A phenylalanine on one strand of the target, a BrnT family toxin from bacteria, sits among isoleucine, leucine and proline side chains, next to a polar loop. The binder is a nanobody aimed at this site. All structures and outcomes here are a model's predictions, plausible but untested by experiment.

Target sequence: MNFDWDESKNSINRDKHGVSFEDAQEAFFDPHRLIRADTLHSNTEPRFFCYGMVADRVLTVRFNLHDGSIRIFGAAWWWKGAWEYENR

Starting nanobody: QVQLVESGGGLVQAGGSLRLSCAASGITSIFDIMAWYRQDPGKQRALVARIYRSGSTYYDDSVKGRFTISRDNAKNTVHLQMNSLKPEDTAVYYCNAVSLSILKSYWGQGTQVTVSS

Modelled complex:
Amino acid sequence: MNFDWDESKNSINRDKHGVSFEDAQEAFFDPHRLIRADTLHSNTEPRFFCYGMVADRVLTVRFNLHDGSIRIFGAAWWWKGAWEYENR
Amino acid sequence: QVQLVESGGGLVQAGGSLRLSCAASGITSIFDIMAWYRQDPGKQRALVARIYRSGSTYYDDSVKGRFTISRDNAKNTVHLQMNSLKPEDTAVYYCNAVSLSILKSYWGQGTQVTVSS
Repeated sequence: MNFDWDESKNSINRDKHGVSFEDAQEAFFDPHRLIRADTLHSNTEPRFFCYGMVADRVLTVRFNLHDGSIRIFGAAWWWKGAWEYENR
Repeated sequence: QVQLVESGGGLVQAGGSLRLSCAASGITSIFDIMAWYRQDPGKQRALVARIYRSGSTYYDDSVKGRFTISRDNAKNTVHLQMNSLKPEDTAVYYCNAVSLSILKSYWGQGTQVTVSS
């Protein structure tokens, strides 16, 4: 699995949500991860959520699929993601 | 090697119909999401219609009631029935398919649709 991201977005995300995209990659290696389409924000390209365990909490990771890589553009511990993960 | 091949584009008069098809090769699993996007010169691609493995669909408002997306999961094909075509529907149409099990997204080469007045 290959990951990439915009480093300026990573910096903003760390400041705003307290999680780096380096750490967010771990959600994808959770064997119980959940992937959902982001139907509201896929107008120009397919976008997705990954819900996965990182540091004993469910992290929501926003990503798209670009040139064989998982491109991360957001991550946070949103309650809706934890609910989706637990109530699947 | 996964390939998506579009067909069915061409020139048609306003009010006419076209049926686009997209066939996948090089993969044995069923795609989770298949879609048609369009691209106008100098613009980004825009979603036209999407269909999930379940059969659930989504349409851009500009094509609702005129276009119908369908898929055949056994053949890994997706179709776009385009009825009541307008000159504004002129664009290159791209097939898109996503496998969530391997986290891969694939695009076709595009097929030109031209609607003359």

Numbering runs sequentially along each chain, without an antibody scheme. Swapped residues always belong to the binder, and the residues they touch to the target. Each design is compared with the parent, the best design so far.

Would Tyr52→Leu with Leu103→Ile be predicted to bind less well than the starting nanobody? Tyr52, in CDR2, grazes Ala37 and Thr39, while Leu103, in CDR3, rests on Ile35 and Phe63.

No, about as well, so the parent stays. Leu52 has no stable partner, and Ile103 adds Ile70 to the old contacts. Both changes may be too small to matter.

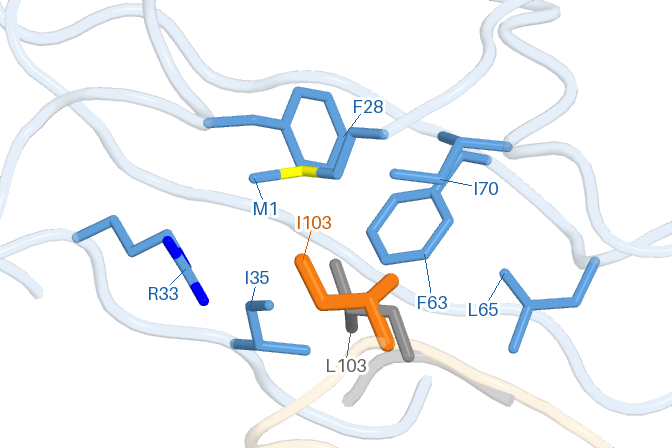
Leu103→Ile near the target's Ile35, Phe63 and Ile70, with the old side chain gray, the new one orange and target residues blue. In every panel, a dashed line is a polar contact in that particular model; the text follows the consensus of the predictions, so the two can differ.

True or false: Leu103→Phe with Ser105→Gln would favor binding in the model? Leu103 touches Ile35 and Phe63, and Ser105, also in CDR3, touches Leu65.

True, and this becomes the parent. Phe103 spreads further, over Met1, Phe28, Arg33, Leu65 and Ile70. Gln105 adds Pro46 and hydrogen-bonds to the backbone of Leu65. Broader burial or the new bond could explain the gain.

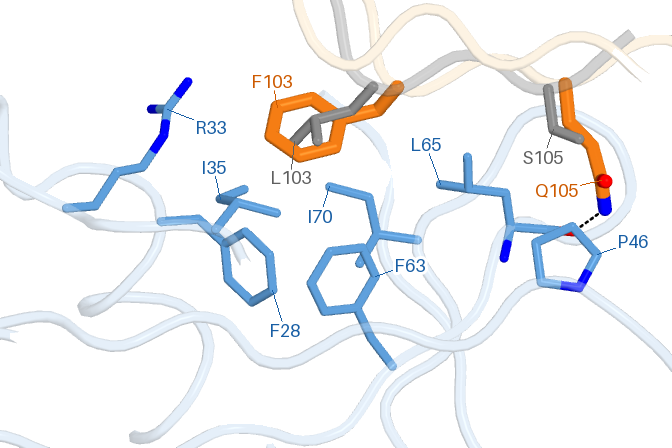
Leu103→Phe and Ser105→Gln with the target's Phe28, Pro46, Phe63 and Leu65.

Do Val98→Ile and Phe103→Val tighten or loosen the modelled complex? Val98, in CDR3, lies against Pro46 and Phe48, and Phe103 covers the broad patch around Phe63.

They tighten it, and both are kept. Ile98 meets Phe48 and Leu65, while Val103 retains only Phe63 and Ile70. The nanobody shifts: its Tyr37 leaves the target's loop, and its Arg50 reaches Pro46 and bonds to the backbone of Asn43. This new seating may outweigh the lost packing.

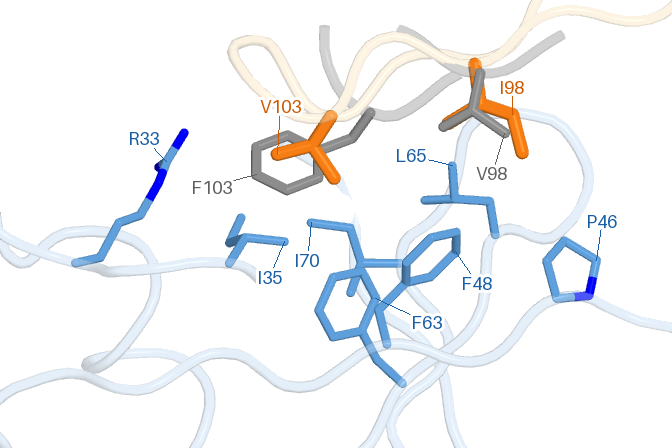
Phe103→Val and Val98→Ile among the target's Phe48, Phe63, Leu65 and Ile70.

What would you expect from Ile98→Gly with Val103→Leu? Ile98 leans on Phe48 and Leu65, and Val103 on Phe63 and Ile70.

Expect much weaker binding, likely, and the model cannot place the nanobody reliably. Glycine is the natural suspect, since it removes a hydrophobic side chain and makes the backbone more flexible.

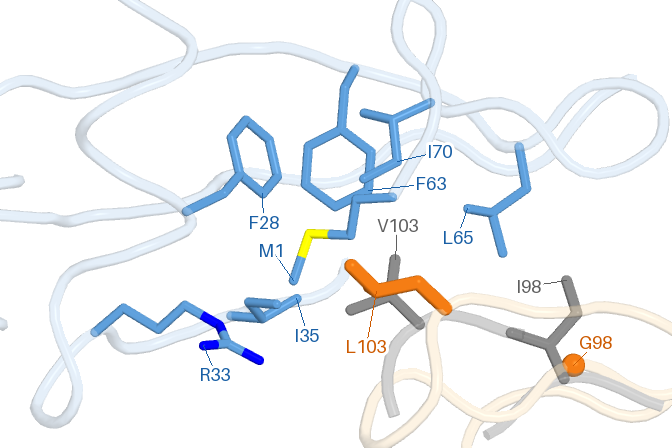
The Val103→Leu and Ile98→Gly design, with the target's Ile35, Phe63, Leu65 and Ile70.

Are Ile98→Tyr and Gln105→Met positive, negative or null for predicted affinity? Both old residues touch Leu65, and Ile98 also touches Phe48.

Null, most likely, so neither is kept. Tyr98 contacts Pro46, Phe48 and Leu65, and Met105 contacts Leu65 and His66. Position 98 apparently has room for a ring, though the added contacts bring no clear gain.

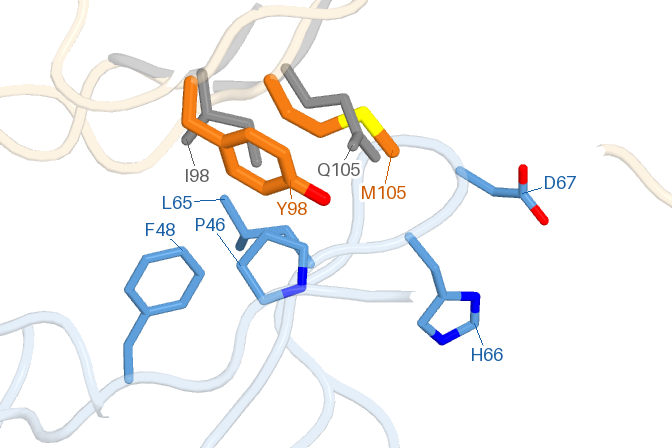
Ile98→Tyr and Gln105→Met beside the target's Pro46, Phe48, Leu65 and His66.

Would Ile33→Thr, Tyr58→Phe, Leu100→Glu and Val103→Thr be predicted to bind less well than the parent? Ile33, in CDR1, touches Phe48, and Tyr58, in CDR2, touches Asn43. Leu100, in CDR3, sits on Ile35 and Phe48, and Val103 on Phe63 and Ile70.

Yes, far less well, with no dependable binding position. Three hydrophobic contacts turn polar or charged at once, and burying such groups without partners is probably costly.

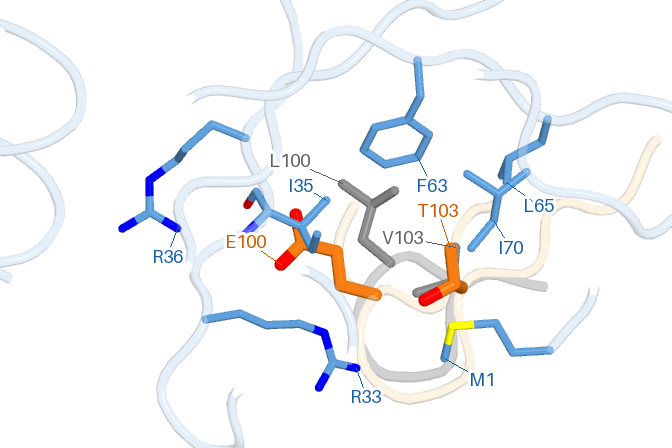
Val103→Thr and Leu100→Glu near the target's Ile35, Phe63 and Ile70.

True or false: Ile33→Leu, Ser56→Val, Tyr58→Asn and Val103→Leu would favor binding in the model? Ile33 meets Phe48, Tyr58 meets Asn43, and Val103 meets Phe63 and Ile70. Ser56, in CDR2, has no lasting contact.

True, and all four carry forward. Leu33 adds Pro46, and Leu103 adds Ile35 and Leu65. Val56 remains free, while Asn58 brushes Thr39 and Ser42. The binder's Tyr37 and Arg50 gain hydrogen bonds to the backbone of Thr44. Fuller packing and a better-held loop may both help, despite a few lost contacts.

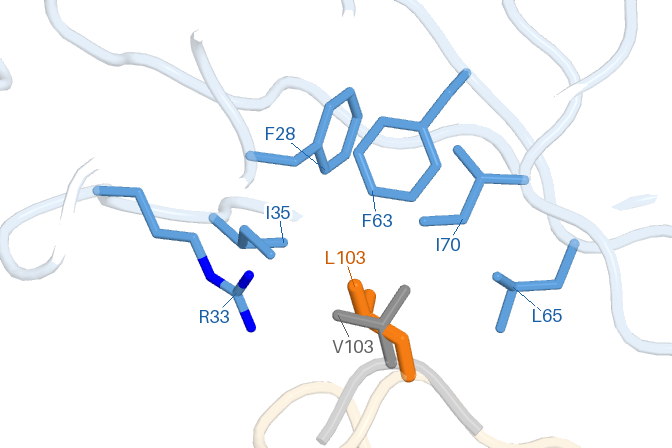
Val103→Leu against the target's Ile35, Phe63, Leu65 and Ile70.

Do Leu33→Ile, Arg50→Ser, Ile98→Asp and Leu100→Arg tighten or loosen the modelled complex? Leu33, Ile98 and Leu100 all touch Phe48. Arg50, in CDR2, lies on Pro46 and bonds to the backbone of Asn43 and Thr44.

They loosen it greatly, leaving the arrangement uncertain. Two charges now replace side chains that covered Phe48, and serine is probably too short to reach the loop. Either could be enough.

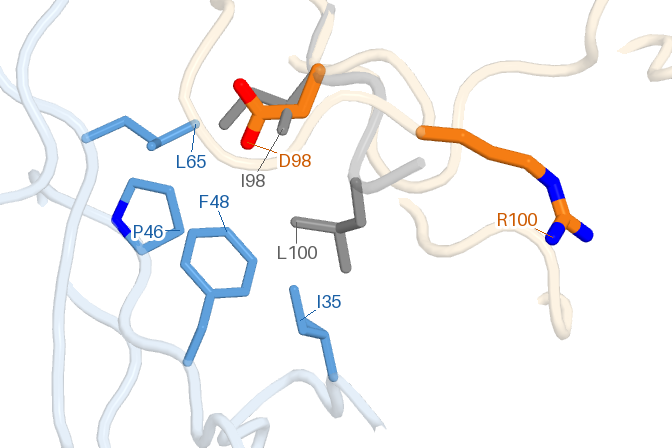
Leu100→Arg and Ile98→Asp, laid onto the parent's pose, near the target's Ile35, Phe48 and Leu65.

What would you expect from Arg50→Tyr, Tyr52→Arg, Asn58→Arg and Leu100→Lys? Arg50 holds the loop backbone, Tyr52 rests on Ala37 and Thr39, Asn58 skims Thr39 and Ser42, and Leu100 covers Ile35 and Phe48.

Expect much weaker binding, likely, without a trustworthy placement. Tyrosine presumably cannot reproduce the arginine's bonds, and lysine brings charge to an oily surface, but no swap is tested alone.

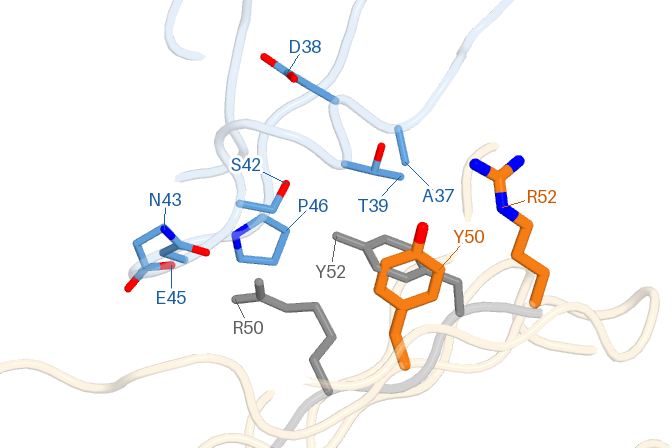
Arg50→Tyr and Tyr52→Arg beside the target's Ala37, Thr39, Asn43 and Pro46.

Are Ser101→Arg and Lys104→Gln positive, negative or null for predicted affinity? These CDR3 residues only graze Arg33 and Leu65, respectively.

Null, most likely, and the parent stands. The new side chains make the same faint contacts, suggesting that both face mostly solvent.

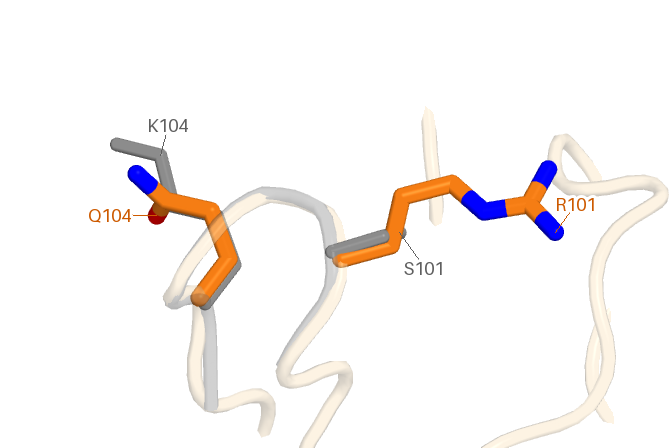
Ser101→Arg and Lys104→Gln, with no target residue close enough to draw.

Would Ile98→Ser with Leu103→Ile be predicted to bind less well than the parent? Ile98 presses on Phe48, and Leu103 on Ile35, Phe63, Leu65 and Ile70.

Yes, far less well. Ser98 loses Phe48 and hardly reaches Leu65. Ile103 trades Phe63 and Leu65 for Met1 and Arg33. Since isoleucine at 103 was tolerated earlier, the small, polar serine is the likelier cause.

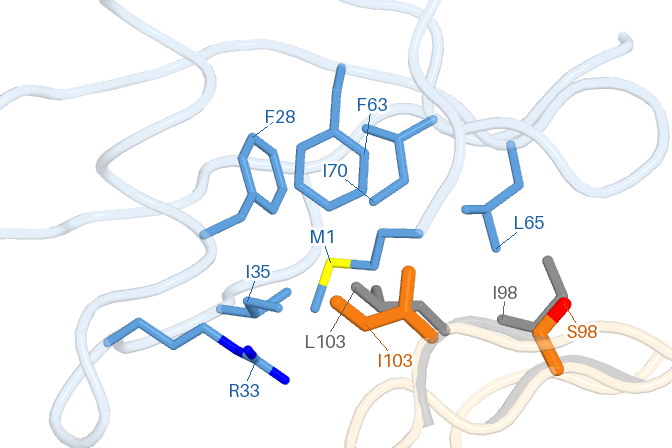
The Leu103→Ile and Ile98→Ser design, with the target's Met1, Arg33, Ile35 and Phe63.

True or false: Tyr52→His with Leu103→Val would favor binding in the model? Tyr52 lies on Ala37 and Thr39, and Leu103 spans Ile35, Phe63, Leu65 and Ile70.

False; they would disfavor it. His52 only brushes its partners, Val103 keeps just Ile70, and the binder's Tyr37 loses its bond to Thr44. Thinner packing is a plausible cause, although valine at 103 served an earlier parent, so its effect may depend on context.

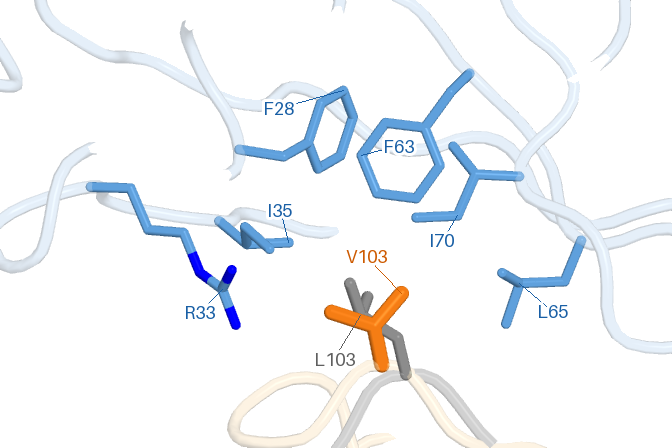
Leu103→Val near the target's Ile35, Phe63, Leu65 and Ile70.

Do Arg50→Thr and Ile98→Leu tighten or loosen the modelled complex? Arg50 contacts Pro46 and the backbone of Asn43 and Thr44, while Ile98 contacts Phe48.

They loosen it greatly. Leu98 keeps Phe48 and adds Leu65, but Thr50 scarcely meets Pro46 and makes neither hydrogen bond. The bond from the binder's Tyr37 goes too, which points to a lost grip on the loop.

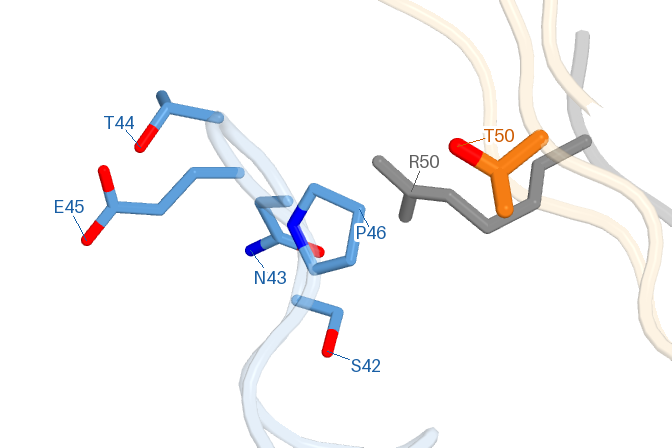
Arg50→Thr beside the target's Asn43, Thr44 and Pro46.

What would you expect from Arg50→Met with Leu100→Phe? Arg50 bonds to the loop backbone, and Leu100 nestles against Ile35 and Phe48.

Expect much weaker binding, likely. Phe100 keeps both partners, but Met50 merely skims Thr39 and Ser42, and the binder's Tyr37 again loses its bond. Methionine is long but cannot donate hydrogen bonds, so length alone seems insufficient at 50.

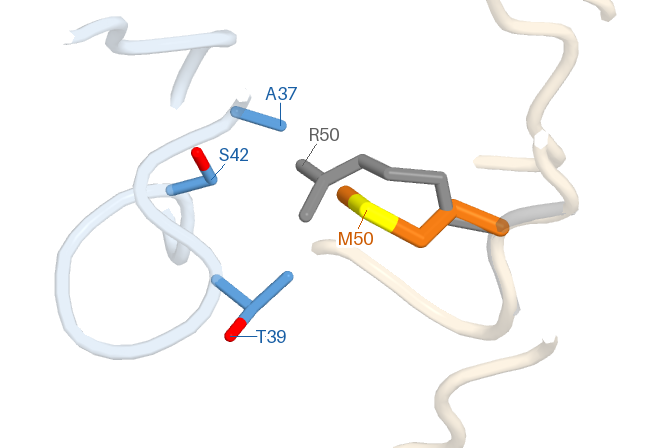
Arg50→Met, with the old binder laid onto the new pose, near the target's Ala37, Thr39 and Ser42.

Are Arg50→Ser, Leu100→Val, Ser101→Ile and Leu103→Phe positive, negative or null for predicted affinity? Arg50 holds Asn43 and Thr44, Leu100 touches Ile35 and Phe48, Ser101 grazes Arg33, and Leu103 sits on the Phe63 patch.

Strongly negative, most likely. Val100 and Ile101 keep the old contacts, and Phe103 adds Met1, Phe28 and Arg33. However, Ser50 has no steady partner, the binder's Tyr37 loses its bond, and its Leu33 leaves Phe48. Extra packing apparently cannot replace the hold on the loop.

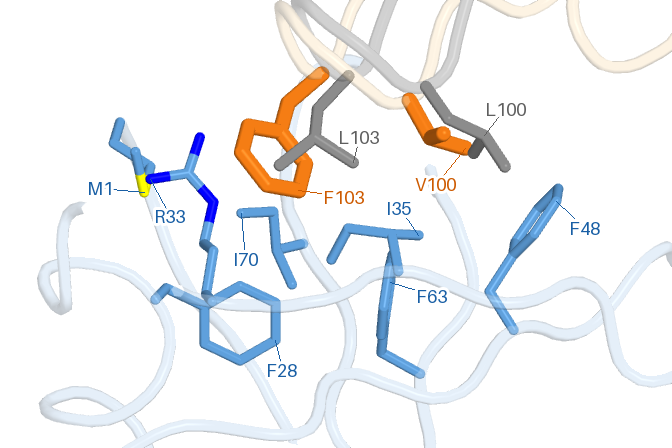
Leu103→Phe and Leu100→Val among the target's Phe28, Ile35, Phe48 and Phe63.

Would Leu33→Val, Arg53→Lys, Ser54→Asp and Thr57→Ile be predicted to bind less well than the parent? Leu33 touches Pro46 and Phe48, while the other three, in CDR2, make no lasting contact.

No, they are predicted to bind better, and all are kept. Val33 touches only Phe48, and the CDR2 swaps stay clear of the target. The binder's Ile98 gains Pro46 and Leu65, and its Leu103 gains Met1. The smaller valine may let CDR3 settle closer, but the contacts cannot assign the credit.

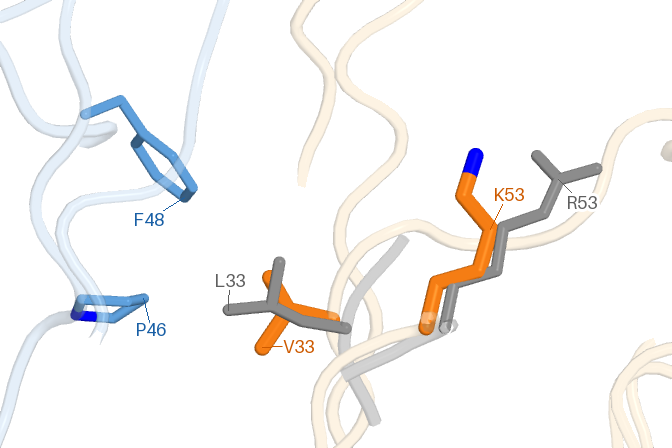
The Leu33→Val and Arg53→Lys design, with the target's Pro46 and Phe48.

This last design is the best overall, with a confidently modelled interface and far better predicted binding than the start.

Final nanobody: QVQLVESGGGLVQAGGSLRLSCAASGITSIFDVMAWYRQDPGKQRALVARIYKDGVINYDDSVKGRFTISRDNAKNTVHLQMNSLKPEDTAVYYCNAISLSILKQYWGQGTQVTVSS

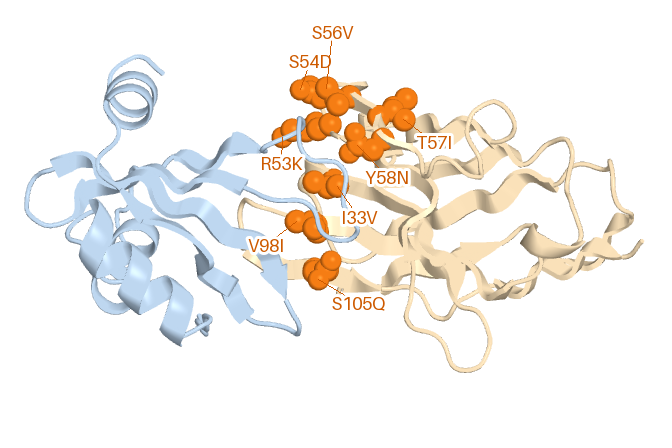
The final complex, with the target pale blue, the binder pale orange and side chains that differ from the start as orange spheres.

So what does this target want? The predictions favor hydrophobic binder side chains around the target's Phe48: a compact one at 33, isoleucine or a ring at 98, and leucine at 100. They favor another at 103, over the target's Ile35 and Phe63, where leucine serves well but the best size depends on context. For the target's loop, they favor the binder's Arg50 and Tyr37 bonding to the backbone, with Tyr52 resting on Ala37 and Thr39. Binder positions 101 and 104 appear tolerant.

The designs to avoid are those that replace Arg50, put glycine or serine at 98, or place a charge at 98 or 100. Each is predicted to bind far worse, though always in company with other swaps.